Side-chain substitutions in a nanobody directed at an ArsR-type domain protein

The starting design is a 126-residue nanobody modelled against an HTH arsR-type domain-containing protein from Candidatus Komeilibacteria. Its CDR3 lies along a target strand, while CDR1 and CDR2 reach neighbouring helices. All structures and binding effects are model predictions, and experiments might show otherwise.

Target sequence: MLEQLFGSLSRARIIKFFCTHETERFYLRELARTLDIKVNGLSRELDNLENLGFLTATNEDRKKYYAIDPTFPLREELKGIVSKSTLLLQRSVVRMLQDIRGVQVFILTGIFANQDTGTDILLVGSFDRKRIQSLITGLSRSFYQNLRFTLLRSSEFRYRLEVTDKFIYAILNSSPITIVNKYSR

Starting nanobody: QVQLQESGGGLVQAGGSLRLSCAASERIFNFANLGWFRQGPGKEREFAAAITVEDGSTYYADSVKGRFTISRDNDKNTVYLQMNSLKPDDTAVYYCAASLVATVGPPSRRSDYYYWGQGTQVTVSS

Predicted complex (target, then binder):
């Protein structure tokens, strides 16, 4: 959705990122790492958005920092578009996955919780992994959003809780959106 | 902690071959995508190859396609990187990595890999 509207996947990612971090500033390499975009392509898109007036840039300590320009005339409209796009995707993910038999835990994080947890969907249980991957792939294509997902069996999830696995605990501590949790008693 | 242990690095002549091994814990091998990344002198760590846990599909960076082959041995919980026709530009520290994250695209994004080995040095002399 946002890629088609803005004409570039990278541009859509940058706009979405700044709309969800509107009081912060970031420099080029920090953004490249955070958004997983190559520095040269990112630099070009940041300059385009600065010329548009969406971003403003400040030079400090030999680094160029970018931030959303609070005077940009369409700032609130862009924030609204980004929010509605994410909400529509979230609703579609929940509708598609919540009633699949064998699901014990269903948690949304990452883009849905505005957290950098490394995955967007955690699904735990006894289900057909190929079917789940197919469903999520379909949503990712329809919304032009690469969804990251993590599929675990209940025994593996329990083990990782027991050993305090850093990846799983980052998800649980992200203030995630819990759709299903039949695991805890 | 998850354990990934690389081995098989070393010095090799240009045009030669080398096979890297990555021993993975059972908890990683059976549930994670496994991949190889490399970091050359003065360069960022870059994707080389990956193999998916779901169906064993393989993916390669353009720079190694046709020369490198990733494979897995389910009996030994080990992933291999067979490197043929080696070039001086292949000189790097090679890292085994694992990801519990899946996506629509190739499993080539460095940020999706949360578990890393210590790395093994490969040096290709001219």
């Amino acid at each position: 959705m946002l890629e088609q509207l803005f004409g570039s996947l990278s541009r859509a990612r940058i706009i979405k990122f700044f709309c969800t971090h509107e009081t912060e500033r970031f420099y080029l390499r920090e953004l490249a790492r955070t958004l997983d975009i190559k520095v040269n392509g990112l630099s070009r898109e940041l300059d385009n958005l600065e010329n548009l007036g969406f971003l403003t840039a400040t030079n400090e300590d030999r680094k160029k920092y970018y931030a959303i320009d609070p005077t940009f005339p369409l700032r609130e409209e862009l924030k609204g578009i980004v929010s509605k796009s994410t909400l529509l995707l979230q609703r579609s993910v929940v509708r598609m996955l919540q009633d699949i038999r064998g699901v014990q835990v269903f948690i949304l994080t990452g883009i849905f919780a505005n957290q950098d947890t490394g995955t967007d969907i955690l699904l735990v249980g006894s289900f057909d992994r190929k079917r789940i991957q197919s469903l999520i792939t379909g949503l990712s294509r329809s919304f032009y959003q690469n969804l990251r997902f993590t599929l675990l069996r209940s025994s593996e999830f329990r083990y990782r809780l027991e050993v305090t696995d850093k990846f799983i605990y980052a998800i649980l501590n992200s203030s995630p959106i819990t759709i299903v949790n039949k695991y805890s008693r | 902690q998850v354990q990934l242990q690389e081995s098989g690095g070393g010095l090799v002549q240009a045009g030669g071959s080398l096979r890297l091994s990555c021993a993975a814990s059972e908890r990683i091998f059976n549930f994670a995508n496994l991949g190889w990344f490399r970091q050359g002198p003065g360069k960022e760590r870059e994707f080389a190859a990956a193999i998916t846990v779901e169906d064993g599909s393989t993916y390669y960076a353009d720079s190694v396609k046709g020369r490198f082959t990733i494979s897995r041995d389910n009996d030994k919980n080990t992933v291999y990187l067979q490197m043929n026709s080696l070039k001086p530009d292949d000189t790097a520290v090679y890292y085994c990595a694992a990801s519990l994250v899946a996506t629509v695209g190739p499993p080539s994004r460095r940020s999706d890999y949360y578990y890393w080995g210590q790395g093994t040095q490969v040096t290709v002399s001219s």

Numbering is sequential along each chain, not by an antibody scheme. All substitutions are in the nanobody, and each mutant is compared with the template, the best design so far.

The first mutant changes Arg27 to Tyr, Phe31 to Leu and Tyr115 to Thr. On the target, Arg27 forms a salt bridge with Glu156, Phe31 touches Arg153 and Glu156, and Tyr115 hydrogen-bonds to Arg160 and Asp165. Predicted affinity falls sharply, and no reliable pose emerges. Losing the salt bridge may contribute.

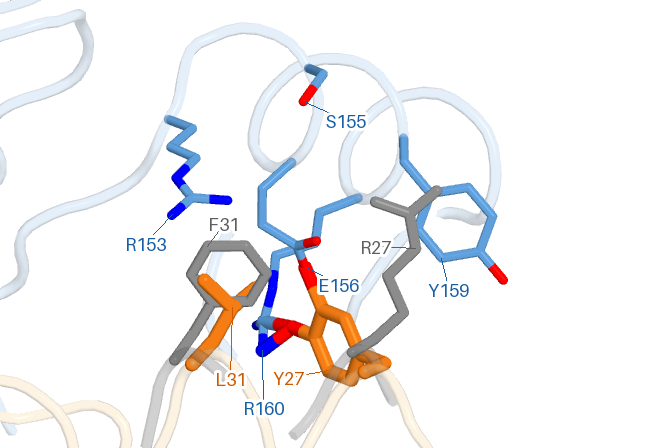
Arg27 to Tyr and Phe31 to Leu near target Arg153, Glu156 and Tyr159, with old side chains gray, new ones orange and target residues blue. Throughout, dashed lines are the polar contacts of just the one model drawn; some don't hold up in repeat predictions, and the text doesn't count them.

The next mutant combines Arg27 to Lys, Thr103 to Lys and Tyr115 to Ile. Besides the contacts of Arg27 and Tyr115, this affects Thr103, which grazes target Asn146, Leu147 and Phe149. The set is predicted to be severely damaging and cannot be placed with confidence. Keeping a positive charge at position 27 does not suffice in this combination.

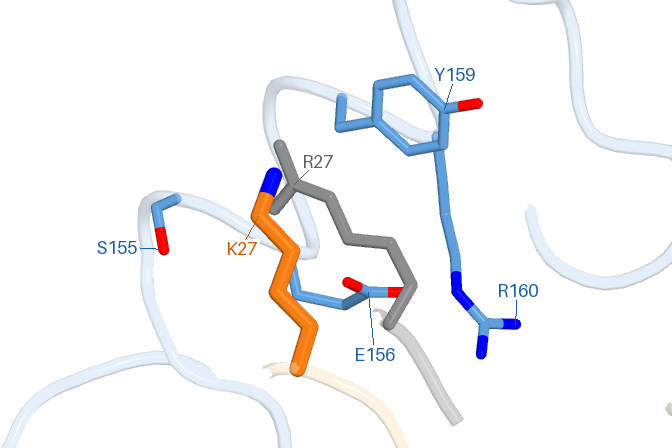
Arg27 to Lys near target Glu156, Tyr159 and Arg160.

Phe31 to Leu and Tyr115 to Trp are paired with Val101 to Ile, at a residue resting against target Arg148 and Phe167. This mutant is a far poorer predicted binder, with no dependable pose. Extra bulk at 101 or 115 could be responsible.

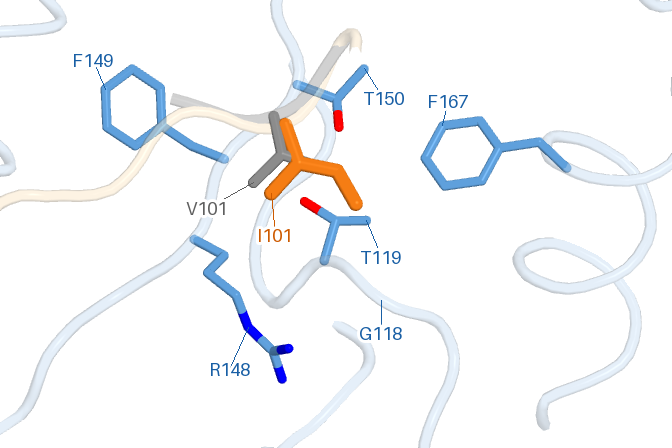
Val101 to Ile among target Thr119, Arg148 and Phe167.

Glu54 to Asp shortens a CDR2 residue that lies against target Arg129 and forms a salt bridge with it. The substitution is predicted to be tolerated, with essentially no change, and the template stays. Asp54 loses the packing but keeps the bridge, suggesting that charge matters more than length here.

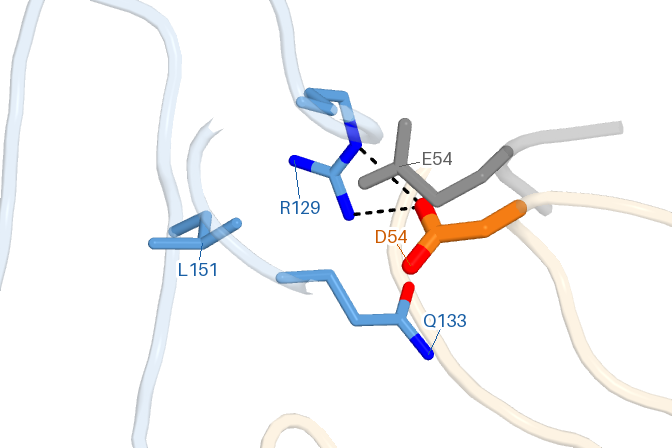
Glu54 to Asp beside target Arg129.

Another mutant carries Phe31 to Leu, Ala102 to Met and Thr103 to Ile. Ala102 pairs its backbone with that of target Phe149, while Phe31 and Thr103 retain their starting contacts. Predicted affinity rises, and this becomes the template. Met102 preserves the backbone bond and reaches target Gln133 and Leu151, Ile103 leans on Arg148, and Leu31 makes only glancing contacts. Nanobody Asp112 also gains a salt bridge to target Arg148. Fuller coverage of the strand is a plausible cause, though no substitution is isolated.

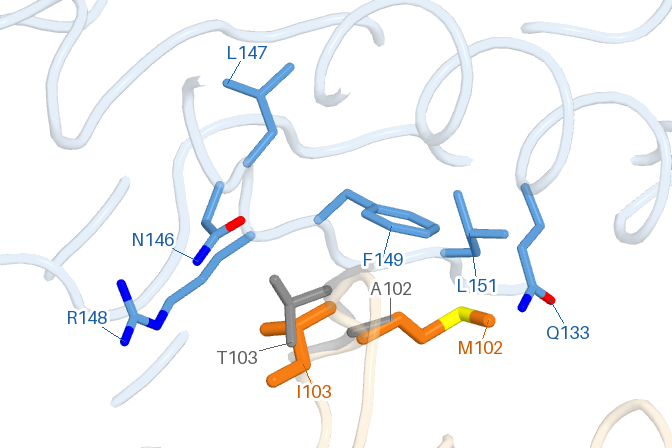
Ala102 to Met and Thr103 to Ile near target Gln133, Arg148, Phe149 and Leu151.

On this template, Glu54 to Asp and Tyr115 to Trp accompany Val104 to Lys. On the target, Glu54 touches Arg129 and Lys130, Tyr115 bonds to Arg160 and Asp165, and Val104 sits against Thr137. A much weaker binder is expected, and its placement is uncertain. Since Asp54 was tolerated earlier, the charged Lys104 or bulky Trp115 is the likelier cause.

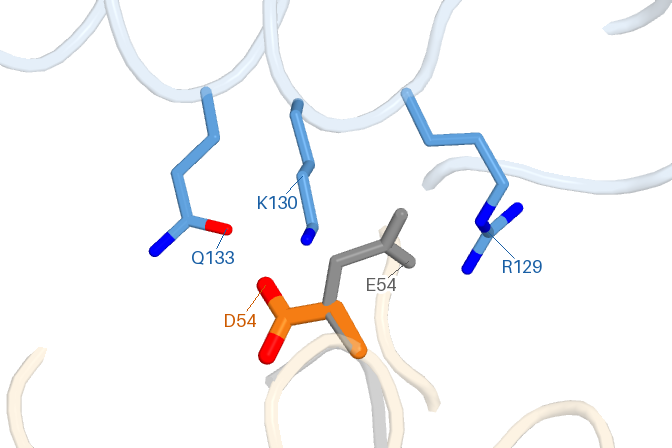
Glu54 to Asp near target Arg129 and Lys130, overlaid on the template's pose.

Ile28 to Val, Val104 to Phe and Arg109 to Lys alter residues that respectively brush target Arg160, touch Thr137 and lie against the like-charged Arg148. Predicted affinity falls. Phe104 keeps Thr137 and adds a backbone hydrogen bond to target Asn146, but Val28 makes no lasting contact and Lys109 remains near Arg148. Met102 loses target Leu151. With gains and losses mixed, the contacts give no clear explanation.

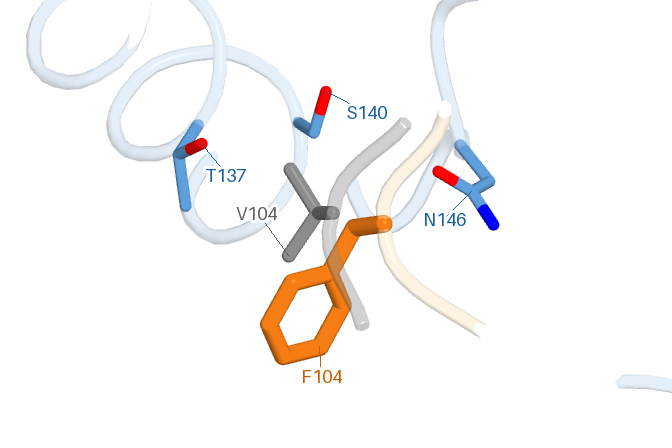
Val104 to Phe near target Thr137, Ser140 and Asn146.

Glu54 to Asp is next combined with Leu100 to Val and Arg109 to His. Glu54 and Arg109 sit as before, and Leu100 contacts target Arg160 and Phe167. The result is a far poorer predicted binder without a credible pose. Valine may be too short to fill the space beside Phe167.

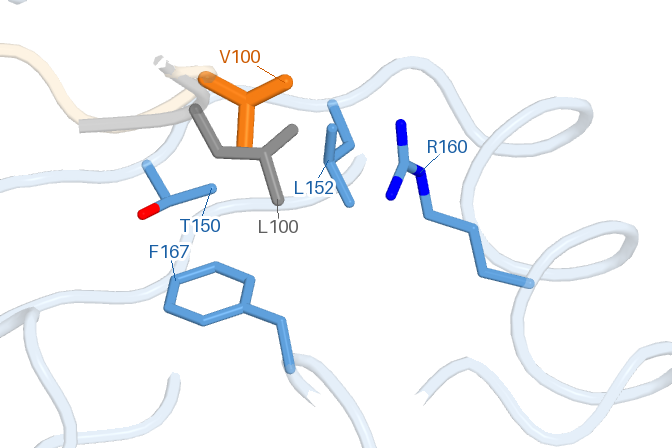
Leu100 to Val near target Thr150, Arg160 and Phe167.

Leu100 to Ile, Arg109 to His and Tyr115 to Asn come together, replacing the leucine against target Phe167, the arginine beside Arg148 and the tyrosine bonded to Arg160 and Asp165. The combination is predicted to be advantageous and is carried forward. Ile100 fits against target Thr150 and Phe167, His109 meets Asp36, and Asn115 has no persistent contact. A closer fit at 100 and less charge repulsion at 109 may outweigh the lost hydrogen bonds.

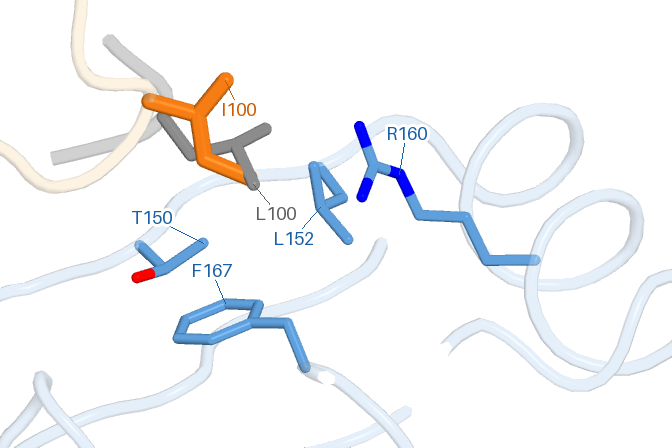
Leu100 to Ile near target Thr150, Leu152 and Phe167.

Two reversions, Ile100 to Leu and His109 to Arg, give up those new side chains and join Val104 to Asp. Val104 currently contacts target Ile136, Thr137 and Ser140. Predicted affinity falls steeply, leaving no trustworthy pose. A carboxylate probably suits this uncharged helical patch poorly, although the reversions may add to the loss.

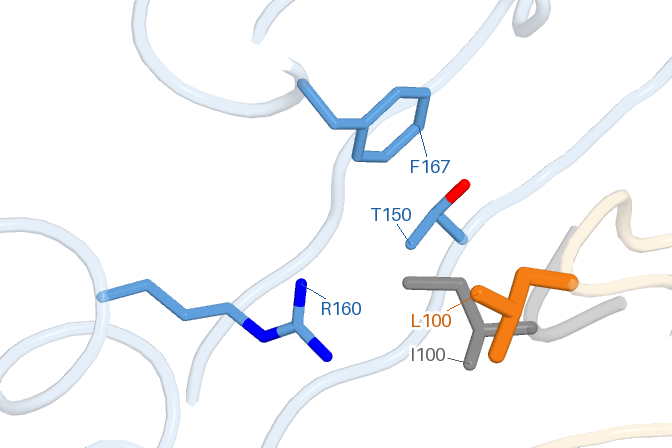
Ile100 to Leu near target Thr150 and Phe167, overlaid on the template's pose.

Ile103 to His changes a single residue that now only skims target Leu147, Arg148 and Phe149. This mutant is expected to be a stronger binder and becomes the template. His103 hydrogen-bonds to target Asn146 and lies against Asn146 and Arg148, while the Val104 backbone also bonds to Asn146. The imidazole ring likely suits this polar spot because it offers both a flat face and hydrogen bonding, which isoleucine cannot.

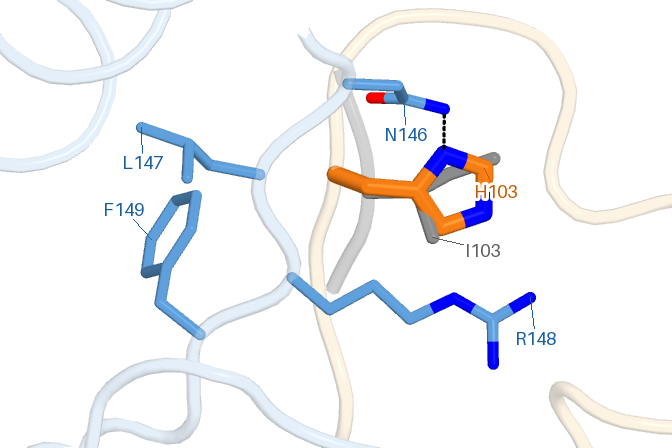
Ile103 to His beside target Asn146 and Arg148.

Leu31 to Phe, His109 to Arg and Asn115 to Tyr restore three starting residues. In the template, Leu31 touches target Leu152 and Glu156, His109 bonds to the backbone of Arg33, and Asn115 has no regular partner. The mutant is a poorer predicted binder. Tyr115 regains target Arg160 and Asp165, but Phe31 shifts to Arg153, Arg109 merely brushes Asn146, and Arg27 no longer packs against Glu156. The recovered bonds apparently do not offset these losses.

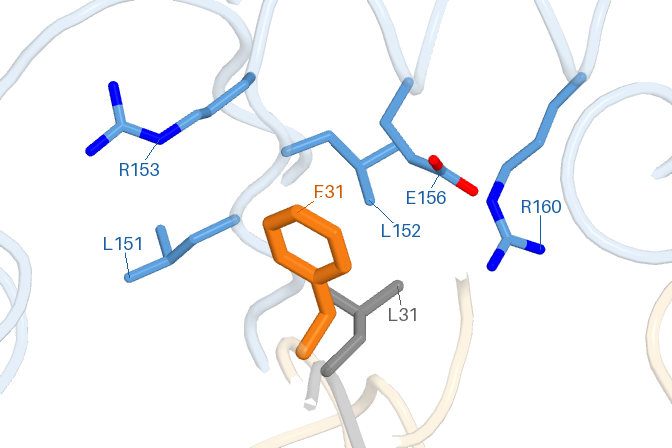
Leu31 to Phe near target Leu152, Arg153 and Glu156.

Ile100 to Leu is then made alone, at the residue contacting target Thr150 and Phe167. Predicted affinity falls. Leu100 keeps only Phe167, while Leu31 loses target Leu152 and Val101 loses Thr119. Branching close to the backbone seems to help isoleucine fit the strand. Valine branches there too, so its poor showing in an earlier combination hints that length also matters.

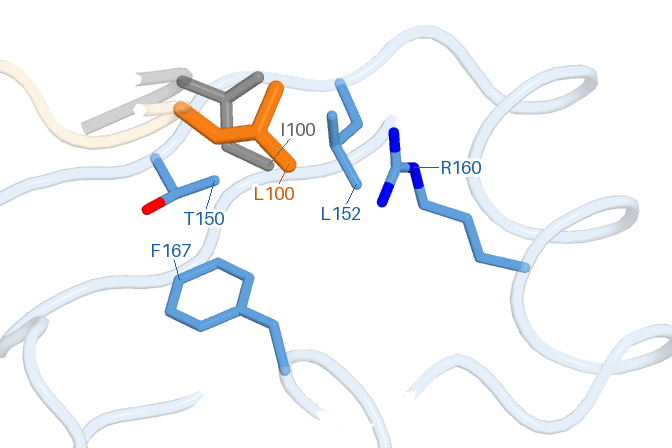
Ile100 to Leu near target Thr150, Leu152 and Phe167.

A further mutant has Arg27 to His, Val101 to Asn and His109 to Gln. On the target, Arg27 engages Glu156 and Tyr159, Val101 nestles among Thr119, Arg148 and Phe167, and His109 bonds to Arg33. These substitutions are predicted to be highly damaging, and the pose is unresolved. Removing the salt bridge and placing an amide in a packing site are both plausible causes.

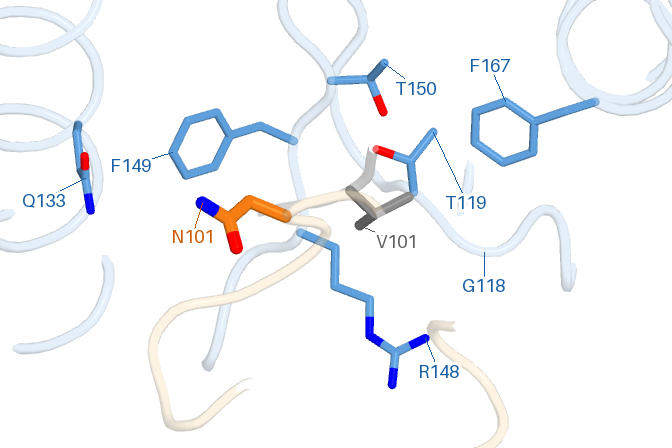
Val101 to Asn among target Thr119, Arg148 and Phe167, overlaid on the template's pose.

Leu31 to Phe, Val101 to Tyr and Tyr114 to Thr affect the contact with target Leu152 and two contacts with Phe167, since Tyr114 rests on Gly118 and Phe167. A far weaker binder is expected, with no convincing placement. Tyr101 may crowd its site, while Thr114 would offer less surface to Phe167.

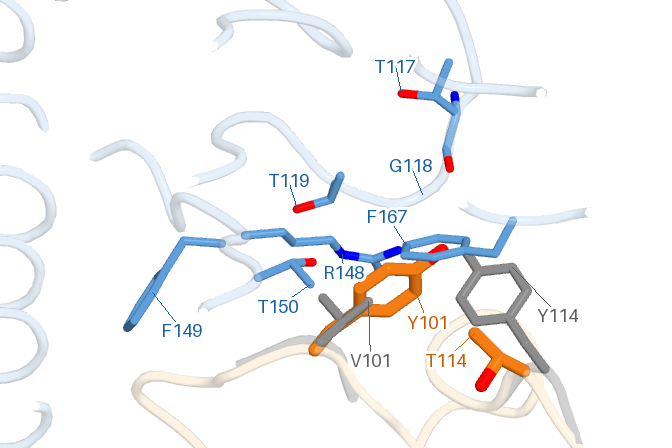
Val101 to Tyr and Tyr114 to Thr near target Gly118 and Phe167, overlaid on the template's pose.

Val101 to Tyr also appears with Val104 to Gly and Ser111 to Ile. Val101 occupies the same site, Val104 contacts target Thr137 and Asn146, and Ser111 has no consistent partner. Predicted affinity falls greatly, and the model finds no reliable pose. Crowding at 101 is again possible, and glycine may both remove packing and loosen the loop.

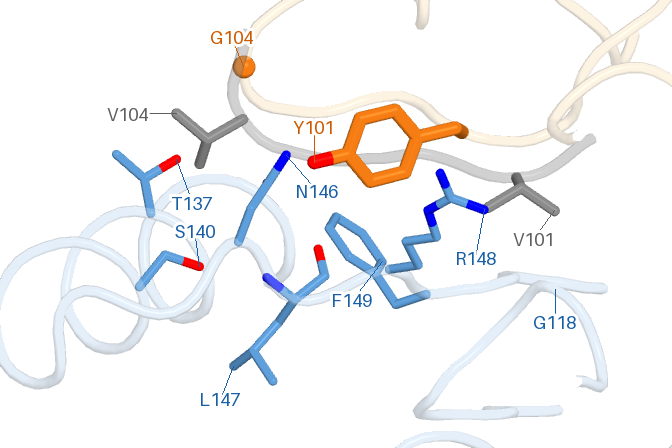
Val101 to Tyr and Val104 to Gly near target Thr137, Asn146 and Arg148, overlaid on the template's pose.

The best design overall is the template established by Ile103 to His. It differs from the start at Leu31, Ile100, Met102, His103, His109 and Asn115 and is a far better predicted binder, although confidence in its interface is only moderate.

Final nanobody: QVQLQESGGGLVQAGGSLRLSCAASERIFNLANLGWFRQGPGKEREFAAAITVEDGSTYYADSVKGRFTISRDNDKNTVYLQMNSLKPDDTAVYYCAASIVMHVGPPSHRSDYYNWGQGTQVTVSS

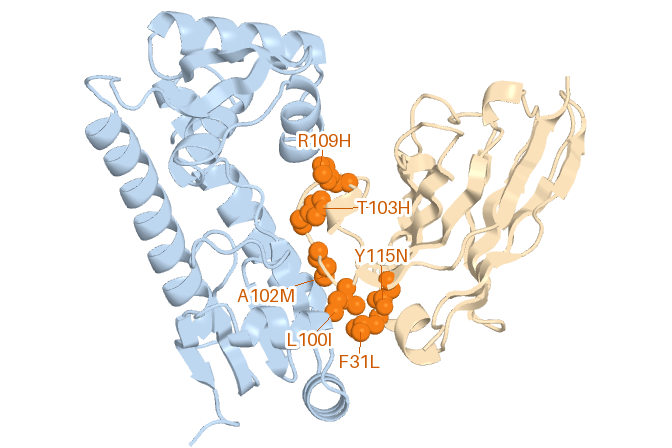
The final complex, with the target pale blue, the nanobody pale orange and side chains differing from the start as orange spheres.

The predictions favor a CDR3 fitted closely to the target strand from Arg148 to Thr150 and to Phe167. Single substitutions support isoleucine over leucine at 100, against Thr150 and Phe167, and histidine over isoleucine at 103, bonding to Asn146. Combined substitutions suggest a compact valine at 101, methionine at 102 with its backbone paired to Phe149, valine at 104 against Thr137, histidine at 109 and an aromatic Tyr114 beside Phe167. At the edges, the preferred binder has Leu31 against target Leu152, Arg27 opposite Glu156 and either acidic residue at 54 opposite Arg129. The hydrogen bonds of Tyr115 appear dispensable. Replacing Arg27, putting larger or polar side chains at 101, and placing a charge or glycine at 104 are best avoided, with the caution that each was tested only alongside other substitutions.